# An antibody Fv against a DUF3006 family protein

Let us begin with a tryptophan, the only one in our target, sitting on a strand at the site we are going to examine. The target is a DUF3006 family protein from Paenibacillaceae, and the binder is an antibody Fv. Every structure and binding effect here is computed rather than measured, and may be mistaken.

Here is the target: MERGIIDRFEGEWVVIETEGTTRNILKSFLPEECKVGDAIIIENGAIRVDAHETAKRKTEAKQLMDELFE

Here is the starting design: VH: EVQLVQSGAEVKKPGSSVKVSCKASGGTFSNDVISWVRQAPGQGLEWMGGIFIKVGYTNYAQKFQGRVTITADESTSTAYMELSSLRSEDTAVYYCARSLVGDFEYFDSWGQGTLVTVSS VL: NFMLTQPHSVSESPGKTVTISCTRSSGFISSGWVYWYQQRPGSAPTTVIYRNDQRPSGVPDRFSGSIDSSSNSASLTISGLKTEDEADYYCQSIDQIDMPHVFGGGTKLTVL

Predicted complex (target, then binder):
Amino acid sequence: MERGIIDRFEGEWVVIETEGTTRNILKSFLPEECKVGDAIIIENGAIRVDAHETAKRKTEAKQLMDELFE
Amino acid sequence: EVQLVQSGAEVKKPGSSVKVSCKASGGTFSNDVISWVRQAPGQGLEWMGGIFIKVGYTNYAQKFQGRVTITADESTSTAYMELSSLRSEDTAVYYCARSLVGDFEYFDSWGQGTLVTVSS
Amino acid sequence: NFMLTQPHSVSESPGKTVTISCTRSSGFISSGWVYWYQQRPGSAPTTVIYRNDQRPSGVPDRFSGSIDSSSNSASLTISGLKTEDEADYYCQSIDQIDMPHVFGGGTKLTVL
Repeated sequence: MERGIIDRFEGEWVVIETEGTTRNILKSFLPEECKVGDAIIIENGAIRVDAHETAKRKTEAKQLMDELFE
Repeated sequence: EVQLVQSGAEVKKPGSSVKVSCKASGGTFSNDVISWVRQAPGQGLEWMGGIFIKVGYTNYAQKFQGRVTITADESTSTAYMELSSLRSEDTAVYYCARSLVGDFEYFDSWGQGTLVTVSS
Repeated sequence: NFMLTQPHSVSESPGKTVTISCTRSSGFISSGWVYWYQQRPGSAPTTVIYRNDQRPSGVPDRFSGSIDSSSNSASLTISGLKTEDEADYYCQSIDQIDMPHVFGGGTKLTVL
């Protein structure tokens, strides 16, 4: 099982950052609402969104922003 | 652990079409990318195109665009490559090769090859 | 698209070391991964190096890969040459624009 973060979109492809390396994934394997910074899992060559990690990262980012602007 | 078995050799006349099959076993198939690579006698390897099985996305080399069609049948775990308007320079061994969708650049299994001879 | 250029042939004696180069014509060799395939006569290719310098299970550690950004090239190095290493060797990379696979022209290795 390999974990990664969406770095950018290039045409039909999504570039994923994993432990200091990159992978190219066909965009149509991901839900259309995926965006830069979302977490994904690659397991036995299969691709899925890490919804829990994605939500956790969004919550942590919102909390930091809220603290900065209080 | 994935094995690819291709259909047998074919002899074709110029102007006709050929359809080569590639049956996969030992894997899930839906998470595969099946690519087709050919090799003319005494020549190097040439990528023709590939299909991402689960979503049906095809990517063709520009040289073959319009002449090649790559398809798959998940019920039989078989991919197909059809090349039309054959010419003598299409005489080659045609290989299928497999990648996983998460690592599509890496051909980790190859079929045994199918010789297609185009002669009058 | 870019081209990958390999020497047409190389030869070396058993027990020695050979290096096969793979030079990218435009763009940077470091823009994508480089893969190396071995093809013995009458056989399908098999992978000997993936992602520049990694060996699949079962490939001897005398096979190694490297990247040289200054010459815009990749290299396959085979040490301790054996007669069974006599084969054709191909490098391959991906064009990042449309993701086609690009093969080098191939190198015939003769072990004398």

Numbering runs sequentially along each chain, without an antibody scheme, and our tryptophan is target W13. Binder residues are marked VH or VL. Each variant makes one change to the running best and is ranked against it.

## The CDR-H3 loop

We look first at VH F104L, and the prediction is reduced binding. Neither the start nor this variant can be placed reliably on the target, so contacts offer no explanation. Leucine keeps the hydrophobic character but gives up the flat aromatic ring, which may matter here.

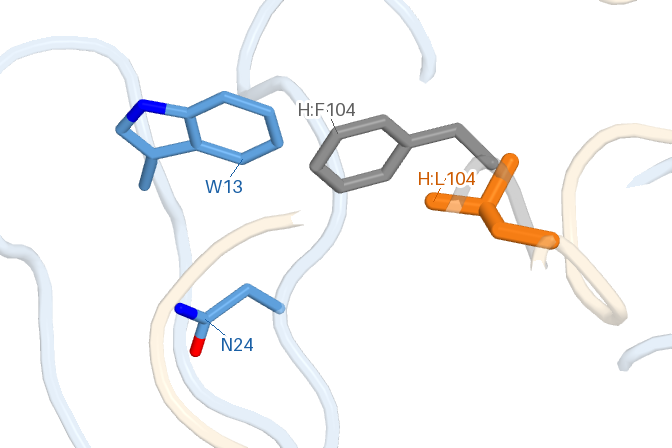
VH F104L beside target W13 and N24, with the old side chain gray, the new one orange and the target residues blue. Each close-up shows one of several predicted models, with close polar atoms joined by dashes; the text counts only contacts that most of the models share.

Applied to the running best, still the start, VH L100D is predicted to disfavor binding. Again we have no dependable arrangement to inspect. Trading a hydrophobic side chain for a charged one could make the loop costlier to bury, but that is only an inference.

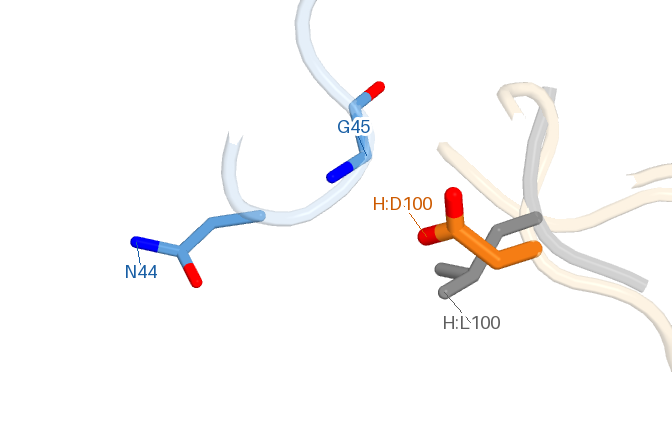
VH L100D with target N44 and G45.

VH G102M may render the binder more potent, the prediction says, and it becomes the running best. A credible complex now appears. The backbone of VH M102 hydrogen-bonds to target R23, while the residue nestles against target I25, F29, I42, G45, A46 and I47. Glycine has no side chain to offer this largely hydrophobic patch, and a flexible, nonpolar methionine plausibly anchors the loop there.

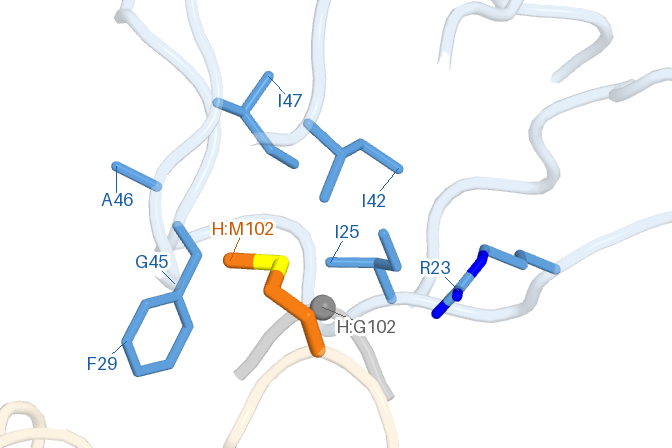
VH G102M with target R23, I25, F29, I42 and I47.

## Around target R23 and the hydrophobic patch

The modelled effect of VL R51I on target engagement is a reduction. VL R51, in CDR-L2, lies close to target R23, so you might expect relief from removing one of these positive charges. Yet with isoleucine the binder has no clear placement, a result the arginine's contacts do not explain.

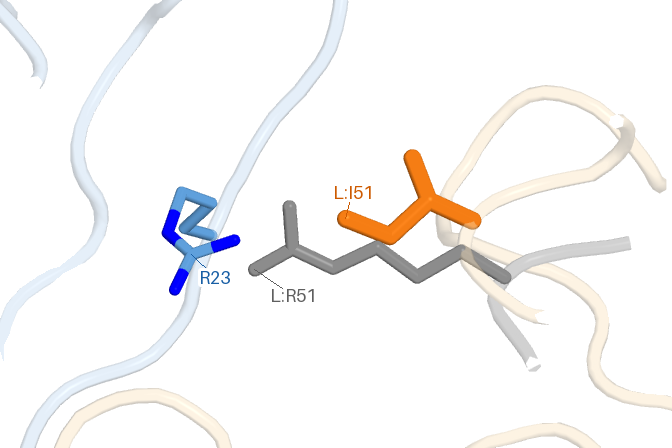
VL R51I with target R23.

With VH M102N, the binder's predicted affinity falls. Methionine lies against target F29, I42 and their neighbors, whereas asparagine leaves the complex uncertain. A short, polar amide is probably a poor partner for that oily surface.

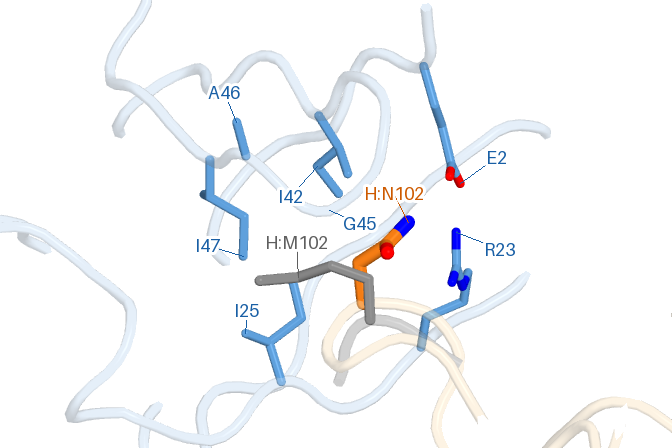
VH M102N with target residues including R23, I25, I42 and I47.

Now we look at VL W33Y, and the prediction is enhanced binding, so we carry it forward. In CDR-L1, tryptophan rests on target T21 alone, while tyrosine reaches target T18, T21 and R23.

Elsewhere, VH E105 gains a hydrogen bond to the backbone of target N24, the VL S30 backbone gains one to target T21, and VL R51 forms a salt bridge with target E2. VH M102 does lose touch with target I25. The smaller ring seems to let several loops settle more favorably.

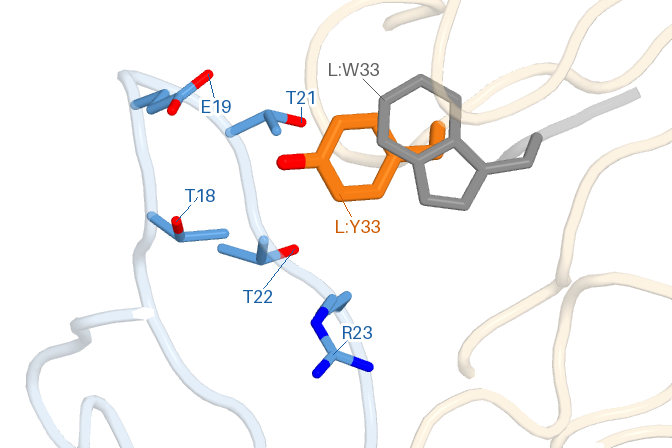
VL W33Y with target T18, E19, T21, T22 and R23.

Applied to this new running best, VH M102G disfavors binding in the calculation. Glycine keeps the backbone hydrogen bond to target R23 and adds one to the backbone of target G45, but the packing against target F29, I42 and I47 disappears.

The surroundings adjust too. VH E105, for example, gains a salt bridge with target R23 while losing its hydrogen bonds to target N24. The new polar contacts apparently cannot make up for the hydrophobic anchor.

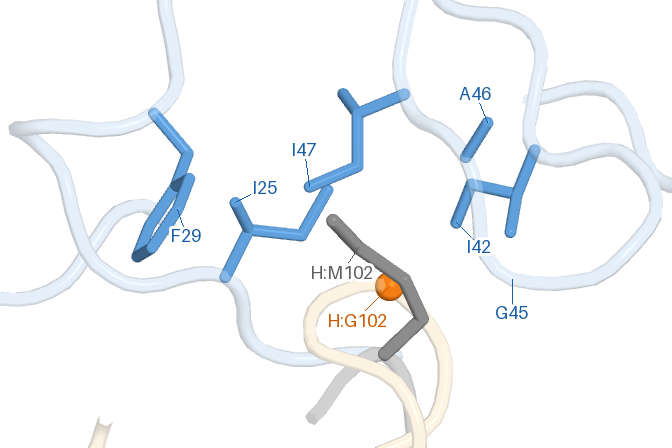
VH M102G with target I25, F29, I42, G45, A46 and I47.

VL R51N may leave the binder less potent than the running best, by prediction. Arginine pairs with target E2 and leans on target R23. The shorter, neutral asparagine loses the salt bridge and only grazes R23, while VL Y33 trades packing on target T18 for a hydrogen bond. Arginine's reach and charge seem worth the nearby repulsion, although the salt bridge cannot be the whole story, since isoleucine ranks lower in a design without it.

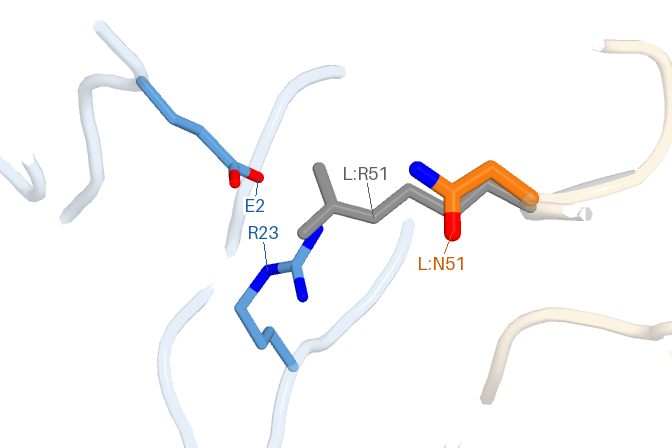
VL R51N with target E2 and R23.

## CDR-H2 and target W13

The computed effect of VH F52V is target engagement comparable to the running best, and we keep phenylalanine. Its ring lies against target W13, L26 and F29, and valine retains L26 and F29. Meanwhile VH Y57 gains a hydrogen bond to target W13, and VL S31 gains a backbone-to-backbone bond with target T22. These may offset the lost packing.

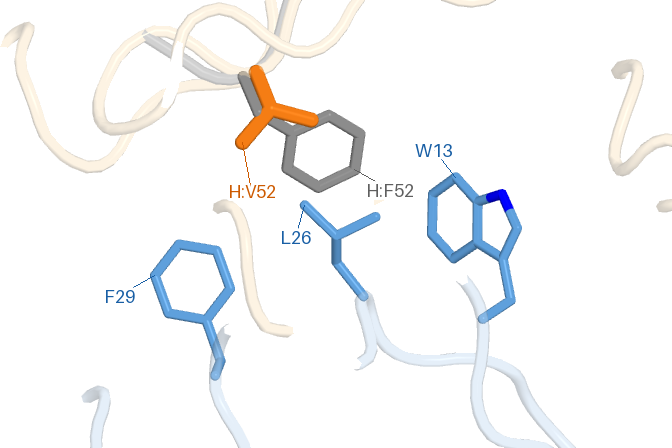
VH F52V with target W13, L26 and F29.

When we modify the binder through VH F52L, its expected affinity falls sharply. In place of phenylalanine's contacts with target W13, L26 and F29, we have no trustworthy complex. Size alone cannot explain this, because the smaller valine is tolerated. Leucine's different branching might matter, but the contacts do not settle it.

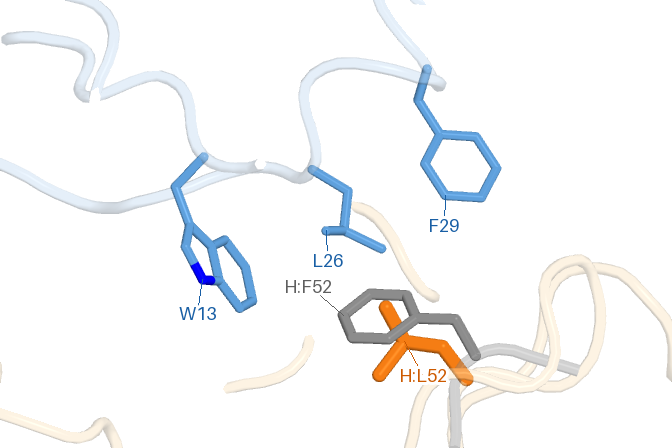
VH F52L with target W13, L26 and F29.

## The hydrophobic patch and the target's threonines

We turn to VH M102Y, and the prediction is greatly reduced binding. Methionine fits among target F29, I42, G45 and I47, while the tyrosine variant finds no convincing position. A rigid ring with a polar tip may be too bulky. Taken with glycine and asparagine, this suggests that the patch prefers a pliable, nonpolar side chain of moderate size.

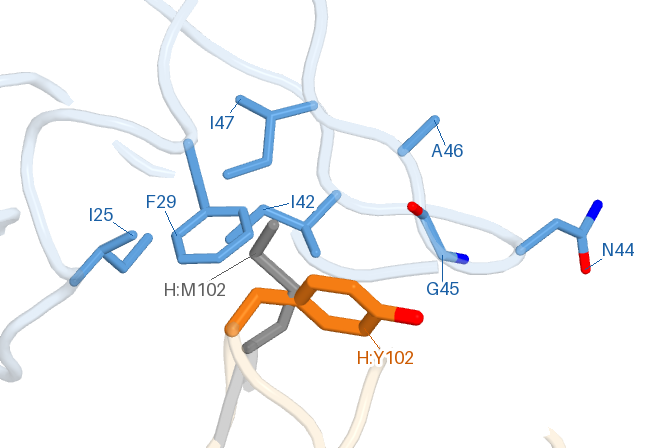
VH M102Y with target residues including I25, F29, I42 and I47.

Applied to the running best, VL Y33L is predicted to disfavor binding strongly. Tyrosine spans target T18, T21 and R23, but with leucine the whole arrangement becomes uncertain. A short, branched side chain probably cannot cover these strand residues as a flat ring does.

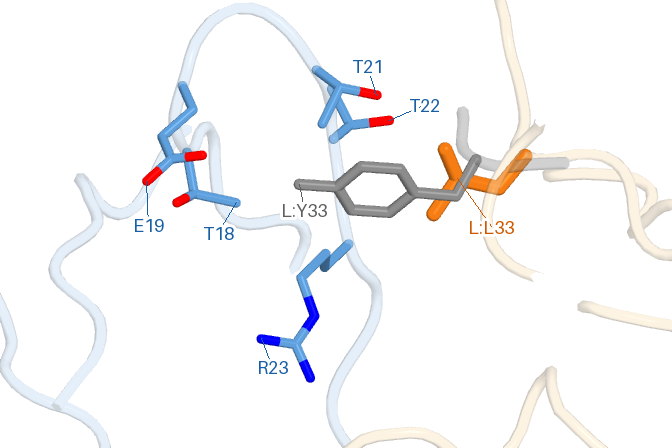
VL Y33L with target T18, E19, T21, T22 and R23.

VL Y33M may render the binder less potent, according to the modelling. Methionine keeps target T21 but loses target T18 and R23. The backbone hydrogen bonds from VL S30 and VL S31 to target T21 and T22 also go, as does the bond from VH E105 to the target N24 backbone. Against tryptophan, leucine and methionine, tyrosine seems to have the shape that best seats this loop.

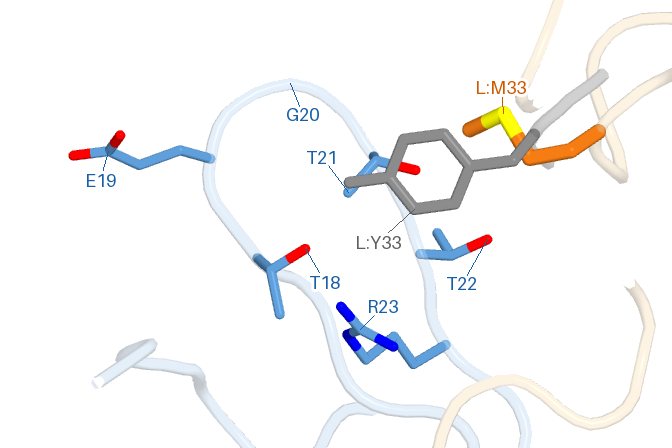
VL Y33M with target T18 through R23.

## The aromatic contacts around target W13

The predicted effect of VH Y57R on target engagement is a large reduction. This CDR-H2 tyrosine sits against target E12, W13 and L26. Arginine could in principle pair with the glutamate, yet no reliable complex emerges. The ring's packing may count for more than a complementary charge.

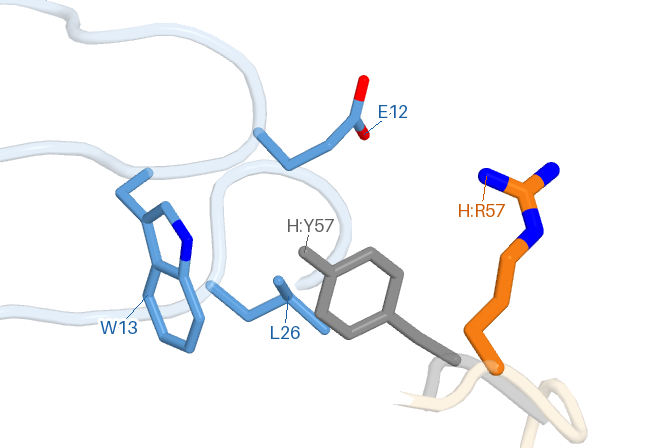
VH Y57R, laid onto the earlier design's pose, with target E12, W13 and L26.

With VH Y57N, computed affinity drops steeply. Tyrosine's contacts with target E12, W13 and L26 again give way to an unresolved placement. Since both a long charged side chain and a short neutral one fare badly, the likely common loss is the broad aromatic face.

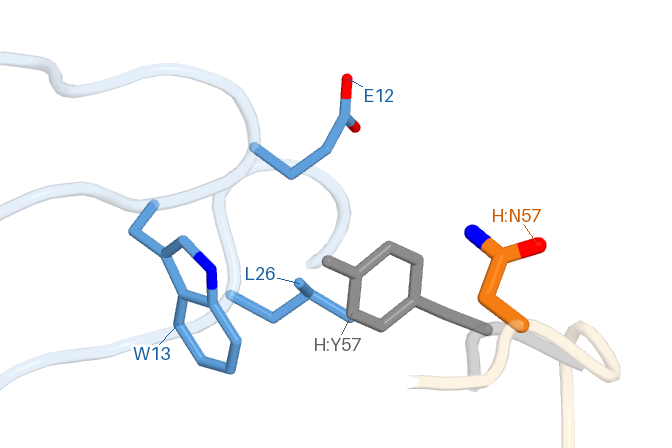
VH Y57N, laid onto the earlier design's pose, with target E12, W13 and L26.

Next we look at VH F104W, and the prediction is enhanced binding, making this the running best. Tryptophan keeps phenylalanine's packing against target W13 and N24 and adds a hydrogen bond to the N24 backbone. Its ring NH is a donor that phenylalanine and leucine both lack, which plausibly explains the gain. VH M102 also regains target I25, and the VL S31 backbone bonds to target T21.

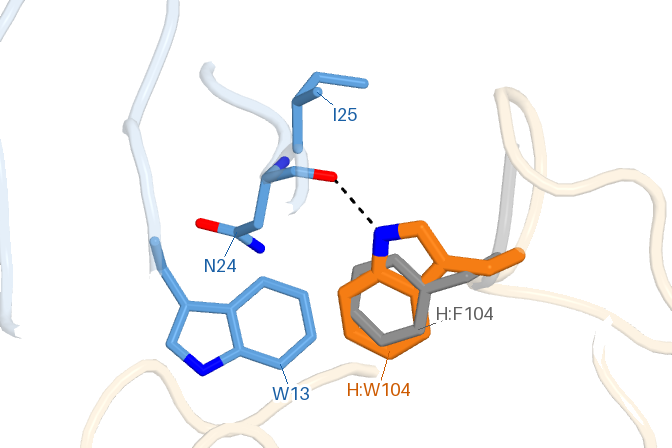
VH F104W with target W13, N24 and I25.

## The CDR-L1 backbone

Applied to the running best, VL G32N is expected to disfavor binding. The glycine backbone hydrogen-bonds to target T21, whereas asparagine merely brushes that residue. New contacts appear, including a salt bridge between VH D103 and target R23, but VH E105 loses its packing on R23 and its hydrogen bonds to target N24. Glycine may permit a close approach that a side chain disturbs.

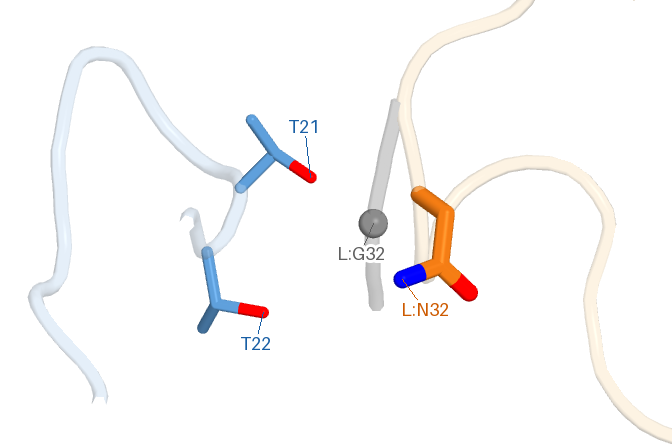
VL G32N with target T21 and T22.

## The whole interface

The best design overall carries VH G102M, VL W33Y and VH F104W. Its predicted binding ranks far above that of the start, although confidence in the modelled interface is only moderate.

Here is its sequence: VH: EVQLVQSGAEVKKPGSSVKVSCKASGGTFSNDVISWVRQAPGQGLEWMGGIFIKVGYTNYAQKFQGRVTITADESTSTAYMELSSLRSEDTAVYYCARSLVMDWEYFDSWGQGTLVTVSS VL: NFMLTQPHSVSESPGKTVTISCTRSSGFISSGYVYWYQQRPGSAPTTVIYRNDQRPSGVPDRFSGSIDSSSNSASLTISGLKTEDEADYYCQSIDQIDMPHVFGGGTKLTVL

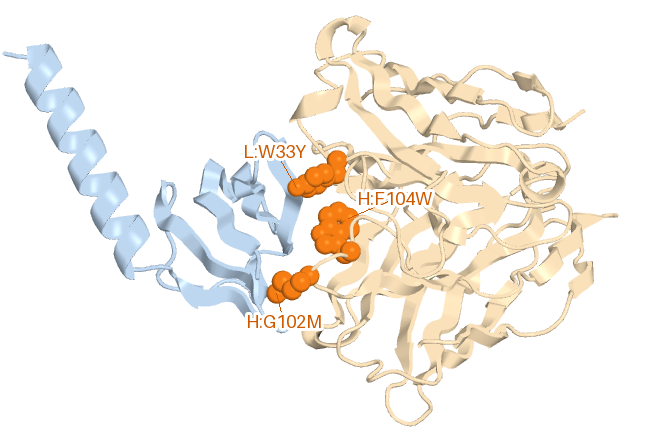
The whole final complex, with the target pale blue, the binder pale orange and the side chains that differ from the start as orange spheres.

So what does this target want? At VH 102, the predictions favor a flexible, nonpolar methionine reaching the patch around target F29, I42 and I47. Around target W13, they favor tyrosine at VH 57 and tryptophan at VH 104, where the ring can also bond to the target N24 backbone. VH 52 accepts phenylalanine or valine.

Along target T18 to N24, they favor tyrosine at VL 33, with glycine at VL 32 keeping the backbone close and VH E105 keeping its hydrogen bonds to target N24. Arginine is preferred at VL 51, near target E2, despite the positive charge beside it.

The predictions advise against glycine, asparagine or tyrosine in the hydrophobic patch, against leucine at VH 52, and against giving up the rings at VH 57, VH 104 or VL 33. At this site, shape appears to matter as much as hydrophobic character.